Minibinder mutations at the surface of a GNAT acetyltransferase

The target is a GNAT family acetyltransferase from Eubacteriales, or possibly one domain of that protein. The site spans several strands and their neighbouring loops and helices, offering a mixture of aromatic, aliphatic and polar groups.

Target sequence: MVAYYLDNRKIVGYYSLLLQEDNQCELNNLSVLPDYRHNNIGTALLNDAFIRAKNMGCVKINIGIVEENKILRKWYEDNGFTHTGIKKYDFFPFTCGYMEKPLQSKF

Starting binder, a helical minibinder of 72 residues: SVKELLRSFIFILQYIANEYPEFRERALKVKRIAEKILKAADSISPKKLRFKYSLLAIYAFSAFPELFFDPD

Predicted starting complex, target first:
Amino acid sequence: MVAYYLDNRKIVGYYSLLLQEDNQCELNNLSVLPDYRHNNIGTALLNDAFIRAKNMGCVKINIGIVEENKILRKWYEDNGFTHTGIKKYDFFPFTCGYMEKPLQSKF
Amino acid sequence: SVKELLRSFIFILQYIANEYPEFRERALKVKRIAEKILKAADSISPKKLRFKYSLLAIYAFSAFPELFFDPD
Repeated sequence: MVAYYLDNRKIVGYYSLLLQEDNQCELNNLSVLPDYRHNNIGTALLNDAFIRAKNMGCVKINIGIVEENKILRKWYEDNGFTHTGIKKYDFFPFTCGYMEKPLQSKF
Repeated sequence: SVKELLRSFIFILQYIANEYPEFRERALKVKRIAEKILKAADSISPKKLRFKYSLLAIYAFSAFPELFFDPD
């Protein structure tokens, strides 16, 4: 599941949803292209992702982050995500952080 | 499917490379990794494919924080 946010045929923002087991999904690659930043588009895309995940039957949405990026972690926390763990892989110079948000979806 | 997600991510990375010269090298580097995963997709388990896709997403953020972060 992929979403593009468009303005006058230009791509403004993007995200994808990956279905997982147990009625969960993973939000990936939420992005706003440089010319369009600071217009609340990131928040708008995130809220769109919550709606689409609910419509797909998901009860939880997951993300992975760069753990060292505290500003991004705070942003997701402000949008209802909770930090659930970390994982250090030898092939990355950074630590992976994991967060989740419950979706109050009823079937 | 993960293959469709990889194809769309490859597309957006190429779009960024074309439209934003300052990000072209980083966008193409991530795109080449995504293409490698897509080419291997039929030769690995679906679970391993999802894992590689999930790790690619975190890597892309690490390589490209300016794109994947809009704190408003």

All structures and changes in binding described here come from computation, and none has been checked by measurement. Each design is made from the best one so far, called the template, and compared with it. Mutations always belong to the binder, and target residues are marked as such.

Problem 1. How should the S54K/S62Y design be ranked against the template in binding the target?

Solution. Level with it, by prediction. K54 replaces the serine's hydrogen bond to target E26 with a salt bridge and also reaches target N62 and Y98. Y62 keeps the contact with target F94 and adds target P93. The extra contacts bring no net gain, and the starting binder remains the template.

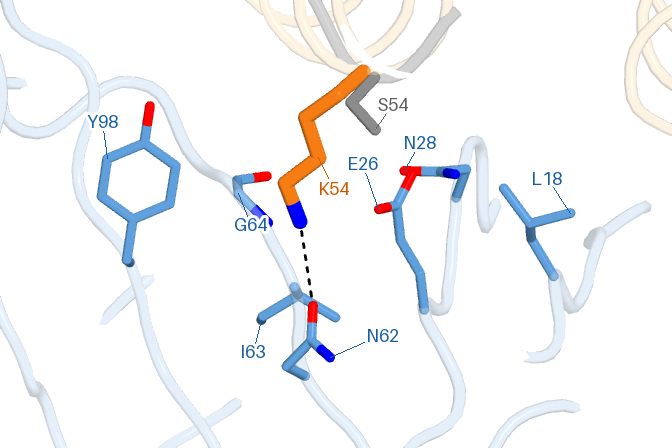
S54K near target E26, N62 and Y98, with the old side chain gray, the new one orange and target residues blue, as in all close-ups. Dashes in these pictures mark polar contacts in a single prediction; a bond that most other predictions lack is treated as absent in the text.

Problem 2. Does the F11W/I58Y design show enhanced affinity over the template?

Solution. No, predicted affinity is comparable. W11 lies against target Y4 and I11, as the phenylalanine does. Y58 hydrogen-bonds to the backbone of target I65 and G97 but leaves target Y98, while binder S54 loses its bond to target E26. Gains and losses may cancel.

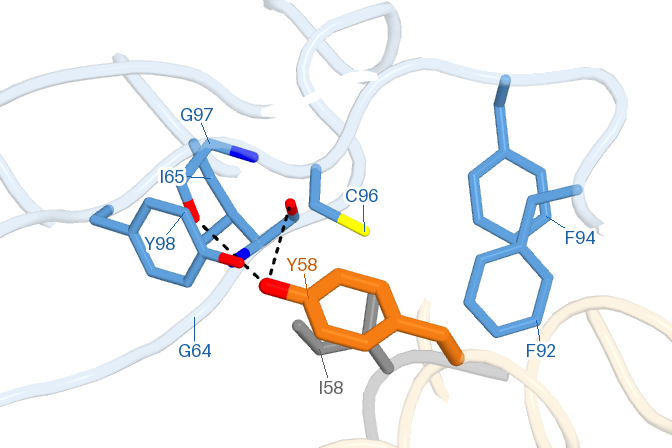
I58Y among target G64, I65, F94, G97 and Y98.

Problem 3. Does L5V/F9I leave binding unchanged?

Solution. Yes, essentially unchanged in the model. The shorter V5 meets target S16 instead of target M1 and L18, and I9 preserves the contacts with target Y14 and N29. These smaller hydrophobic side chains appear adequate together.

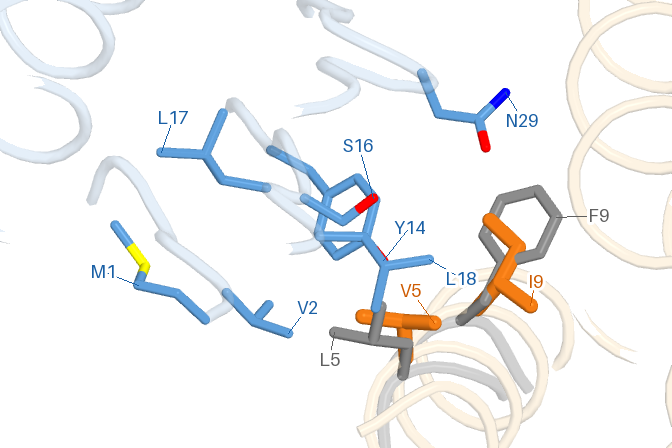
L5V/F9I beside target M1, Y14, S16, L18 and N29.

Problem 4. How would you describe the impact of E66S/D72G on binding?

Solution. Negligible, according to the prediction. Binder position 66 bonds to target R37 through its backbone, which serine can do equally well. G72 gives up the hydrogen bond to target N40 and only grazes target H38, suggesting that the terminal aspartate contributes little.

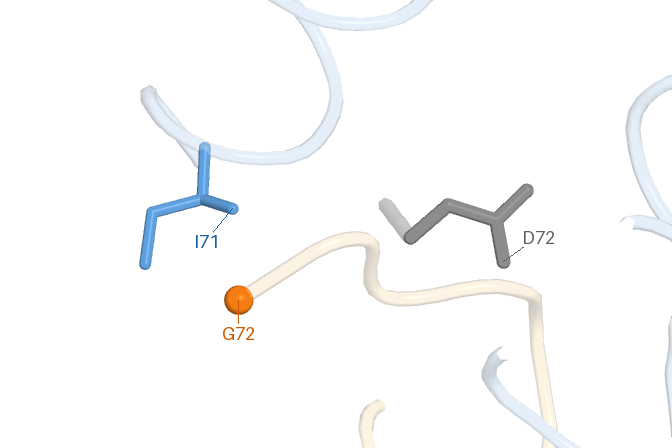
D72G with target I71, the old binder laid onto the new pose.

Problem 5. Can F9P/L55V be regarded as beneficial for engagement of the target?

Solution. No, it is predicted to be highly detrimental. P9 scarcely reaches target Y14 and N29, and V55 retains target F92 but loses target Y89 and F91. Proline may also distort the first helix, where binder S8 loses its hydrogen bond to target Y14. Either mutation could be responsible.

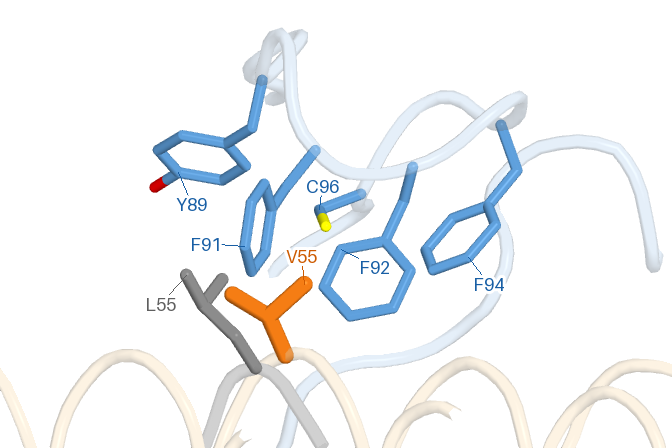
L55V beside target Y89, F91 and F92.

Problem 6. Where should the L67I/D70N design rank against the template?

Solution. Level with it in computed binding. I67 shifts from target S31 and L33 to target P34, losing a backbone hydrogen bond with target V32. N70 exchanges bonds to target H38 and G42 for one from its backbone to target R37. The tail seems able to rearrange at little cost.

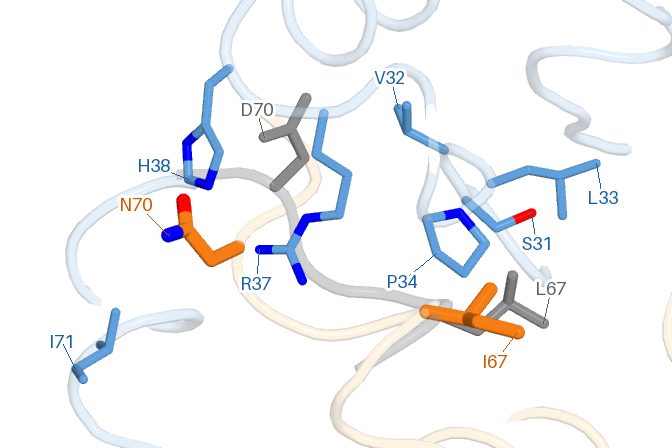
L67I/D70N near target S31, V32, P34, R37 and H38.

Problem 7. Does Y15H/D72T enhance affinity over the template?

Solution. No, the modelled affinity is comparable. H15 preserves the hydrogen bond to the backbone of target I11, though it no longer reaches target L33. T72 bonds to target H38 instead of target N40. Both look like roughly even exchanges.

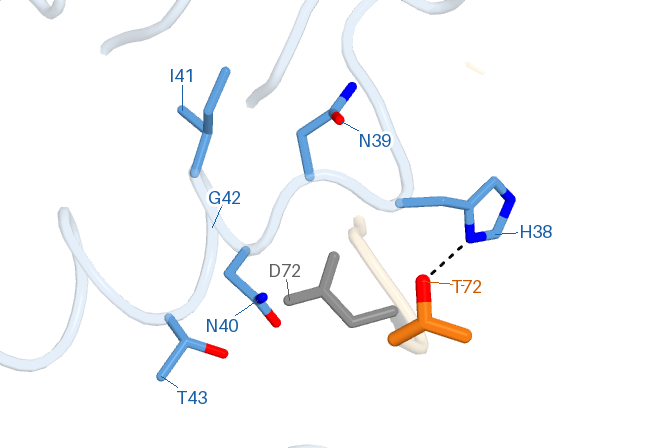
D72T beside target H38 and N40.

Problem 8. Does F61Q/F69G leave binding unchanged?

Solution. No, predicted binding goes up sharply. Where F61 simply rests on target L72, Q61 also hydrogen-bonds to the backbone of target G64 and V66. An amide suits exposed strand backbone because it both donates and accepts hydrogen bonds. G69 gives up packing against target I71 and L72 but gains a backbone bond with target L30.

Nearby, binder D70 forms a salt bridge with target R37 and binder P71 meets target W75, so removing the ring at position 69 may let the tail settle. Neither mutation is tested alone, and both pass into the new template.

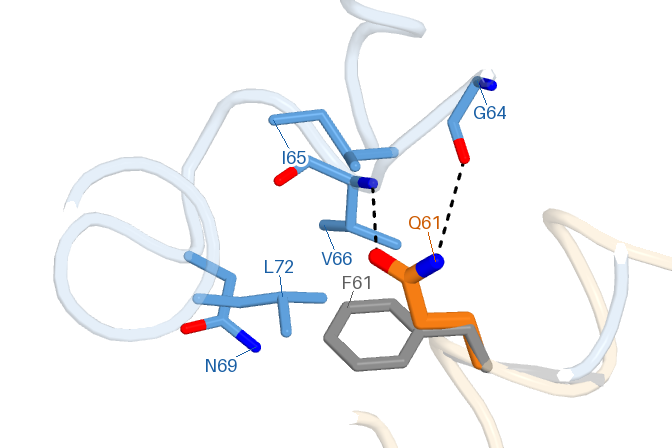
F61Q beside target G64, I65, V66 and L72.

Problem 9. How would you describe the impact of R50F/L67H on binding?

Solution. Negative, the model predicts. F50 keeps target L18 and adds target Q20. H67 hydrogen-bonds to target S31 and V32 but loses the leucine's contacts with target P34 and R37. Burying a polar ring may cost more than its bonds repay, although R50F could also contribute.

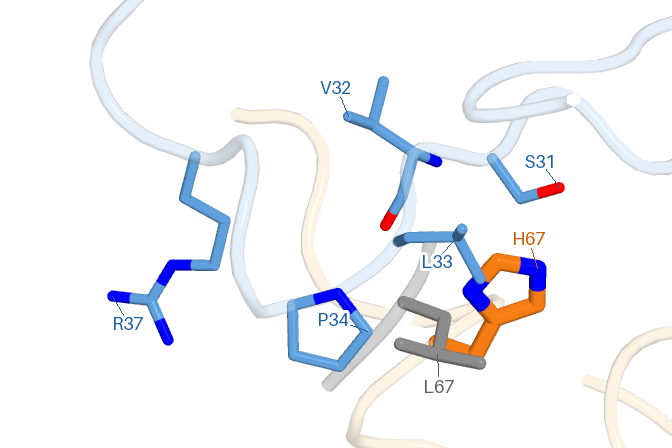
L67H among target S31, V32, L33, P34 and R37.

Problem 10. Can E66R/F68R be regarded as beneficial for target engagement?

Solution. No, it is expected to be detrimental. R66 keeps the backbone bond to target R37, and R68 adds a hydrogen bond to its packing partner, target N29. However, binder D70 loses its salt bridge with target R37. Added positive charge near that arginine may be unfavorable, as may losing the phenyl ring.

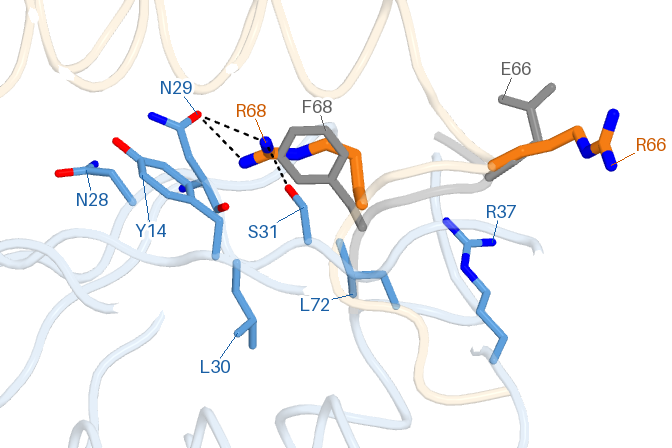
E66R/F68R near target N29, S31 and R37.

Problem 11. How should the L5W/Y53S design be ranked against the template?

Solution. Below it in predicted binding. Y53 hydrogen-bonds to target S16 and lies against target N28, whereas S53 makes no lasting contact. W5 leaves target M1 and takes over both of those partners, yet apparently cannot stand in for the tyrosine.

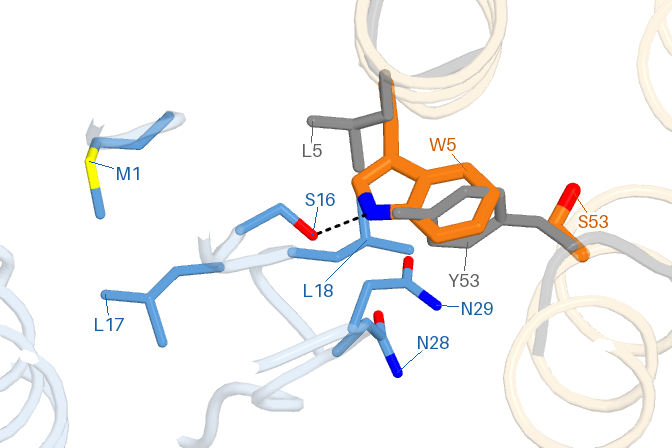
L5W/Y53S near target M1, S16, L18 and N28.

Problem 12. Does the S62Y/D72S design show enhanced affinity over the template?

Solution. Yes, predicted affinity is enhanced, and this design becomes the template. Y62 covers target P93 as well as target F94, a natural surface for an aromatic ring. S72 bonds to the backbone of target H38, as D72 does, using its own backbone. S62Y brings no gain alongside S54K in the first design, so the benefit may depend on D72S or on the surrounding sequence.

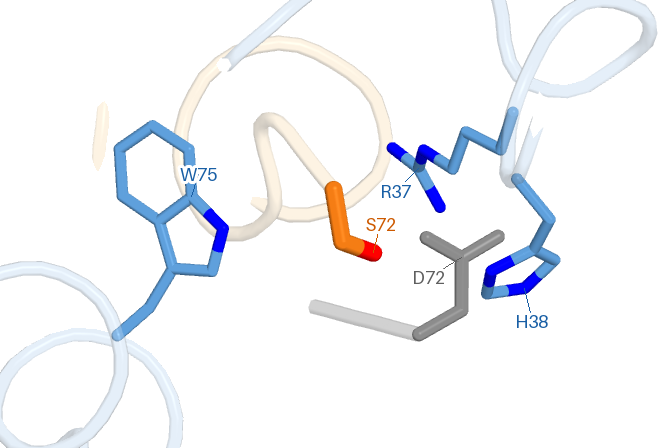
D72S near target R37, H38 and W75, the old binder laid onto the new pose.

Problem 13. Does Y20R/S72N leave binding unchanged?

Solution. Yes, computed binding stays about the same. R20 remains against target L33 and adds a salt bridge with target D35, while N72 keeps target H38 and reaches target W75. Binder D70 loses its salt bridge with target R37, which may offset these gains.

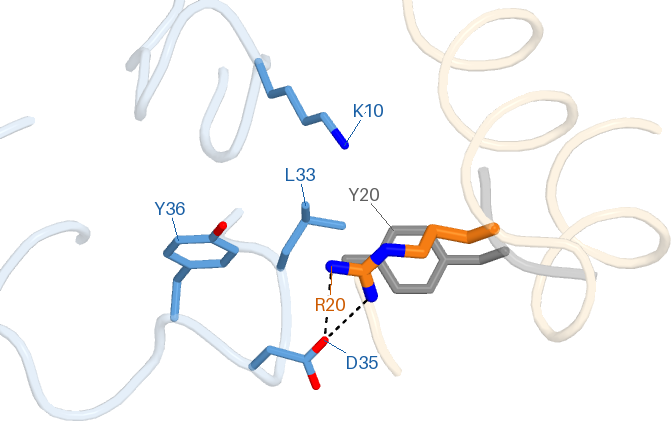
Y20R beside target L33 and D35.

Problem 14. What is the impact of Y20I/F23W on binding?

Solution. Most likely negligible, going by the model. I20 only brushes target L33, on which the tyrosine rests, and W23 keeps the phenylalanine's contact with target P34. Close packing at binder position 20 seems dispensable.

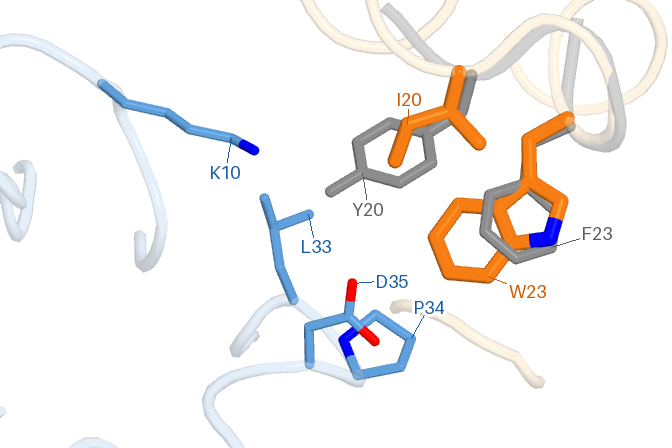
Y20I/F23W near target L33, P34 and D35.

Problem 15. Can F9L/G69I be regarded as beneficial for engagement of the target?

Solution. No, the prediction is strongly detrimental. L9 makes only glancing contact with target Y14 and N29. I69 loses the glycine's backbone bond, which in this template goes to target N69, and hardly reaches target L72. Binder D70 also loses its backbone bond to target R37. A branched side chain may unsettle the tail, but F9L could share the blame.

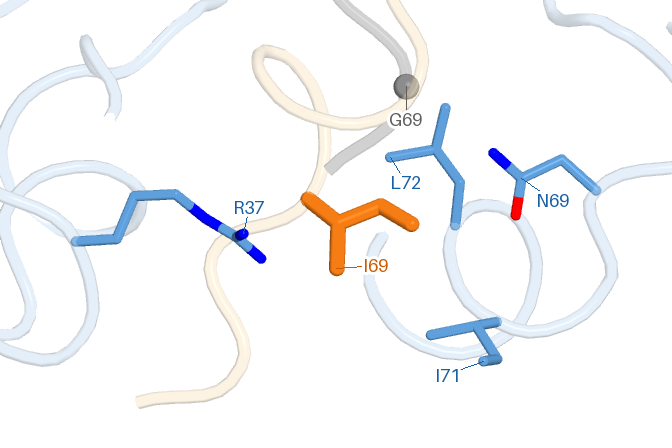
G69I near target R37, N69 and L72, the old binder laid onto the new pose.

Problem 16. Where should the Y62W/F68N design rank against the template?

Solution. Below it in modelled binding. W62 retains target P93 and F94 and adds target V66. N68 leaves the phenylalanine's partners, target N29 and S31, for target R37 and L72. Because position 62 keeps its packing, the missing ring at 68 is the likelier cause.

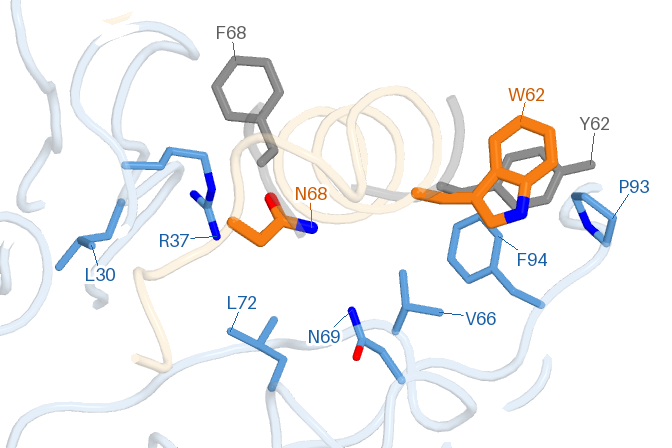
Y62W/F68N near target R37, V66, L72, P93 and F94.

Problem 17. Does L55Y/F68S enhance affinity over the template?

Solution. No, predicted affinity is diminished. Y55 stays against target Y89, F91 and F92, adding a hydrogen bond to the first. S68, like N68, abandons target N29 and S31 for target R37 and L72. The repeated pattern points to the loss of binder F68, without isolating it.

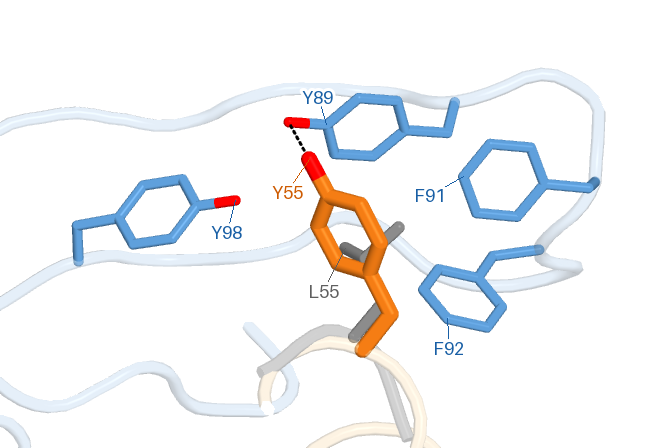
L55Y beside target Y89, F91 and F92.

Problem 18. Does Y53W/S54N leave binding unchanged?

Solution. Yes, it is predicted to be about unchanged. W53 loses target S16 and L18 but stays on target N28 and hydrogen-bonds to it. N54 keeps the bond to target E26 and adds one to target Y98. Another large aromatic thus seems acceptable at position 53.

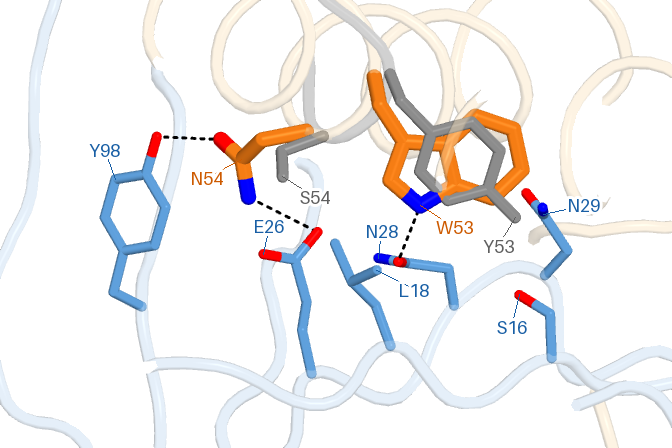
Y53W/S54N among target S16, E26, N28 and Y98.

Problem 19. How would you describe the impact of Y15R/Y59F on binding?

Solution. Negligible, as computed. R15 still lies against target I11 but lacks the tyrosine's bond to its backbone. F59 keeps target F92 and loses target F94. Neither tyrosine hydroxyl appears essential.

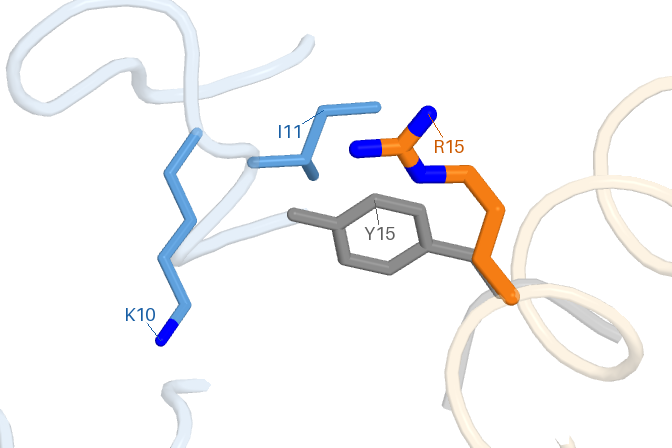
Y15R beside target K10 and I11.

The best design overall is the twelfth, which carries F61Q/S62Y/F69G/D72S and is predicted to bind far better than the starting binder.

Final sequence: SVKELLRSFIFILQYIANEYPEFRERALKVKRIAEKILKAADSISPKKLRFKYSLLAIYAQYAFPELFGDPS

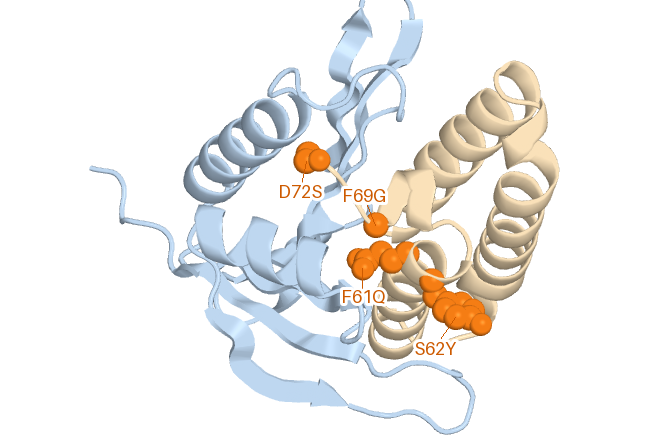
The final complex, with the target pale blue, the binder pale orange and the side chains that differ from the start as orange spheres.

The predictions favor a binder that matches the target's exposed backbone with polar groups and its aromatic surfaces with hydrophobic ones. The largest gain pairs glutamine at binder position 61, bonding to target G64 and V66, with glycine at binder position 69. A further gain pairs binder Y62, over target P93 and F94, with a terminal serine.

Packing is carried by binder L55, I58 and Y59 against the target's aromatic-rich stretch from Y89 to Y98, and by binder F9, F11 and I12 around target Y4, I11, Y14 and N29. The models also favor a large aromatic at binder position 53, beside target N28, and phenylalanine at binder position 68, beside target N29 and S31. Binder positions 15, 20, 54 and 72 accept varied side chains.

Since the mutations come in pairs, the cautions are inferences. In the binder, the predictions argue against bulk at 69, polar replacements at 68, serine at 53, histidine at 67, valine at 55, and proline or leucine at 9, where isoleucine is tolerated. An added hydrogen bond or salt bridge often brings no predicted gain, so weigh each against the contacts it displaces.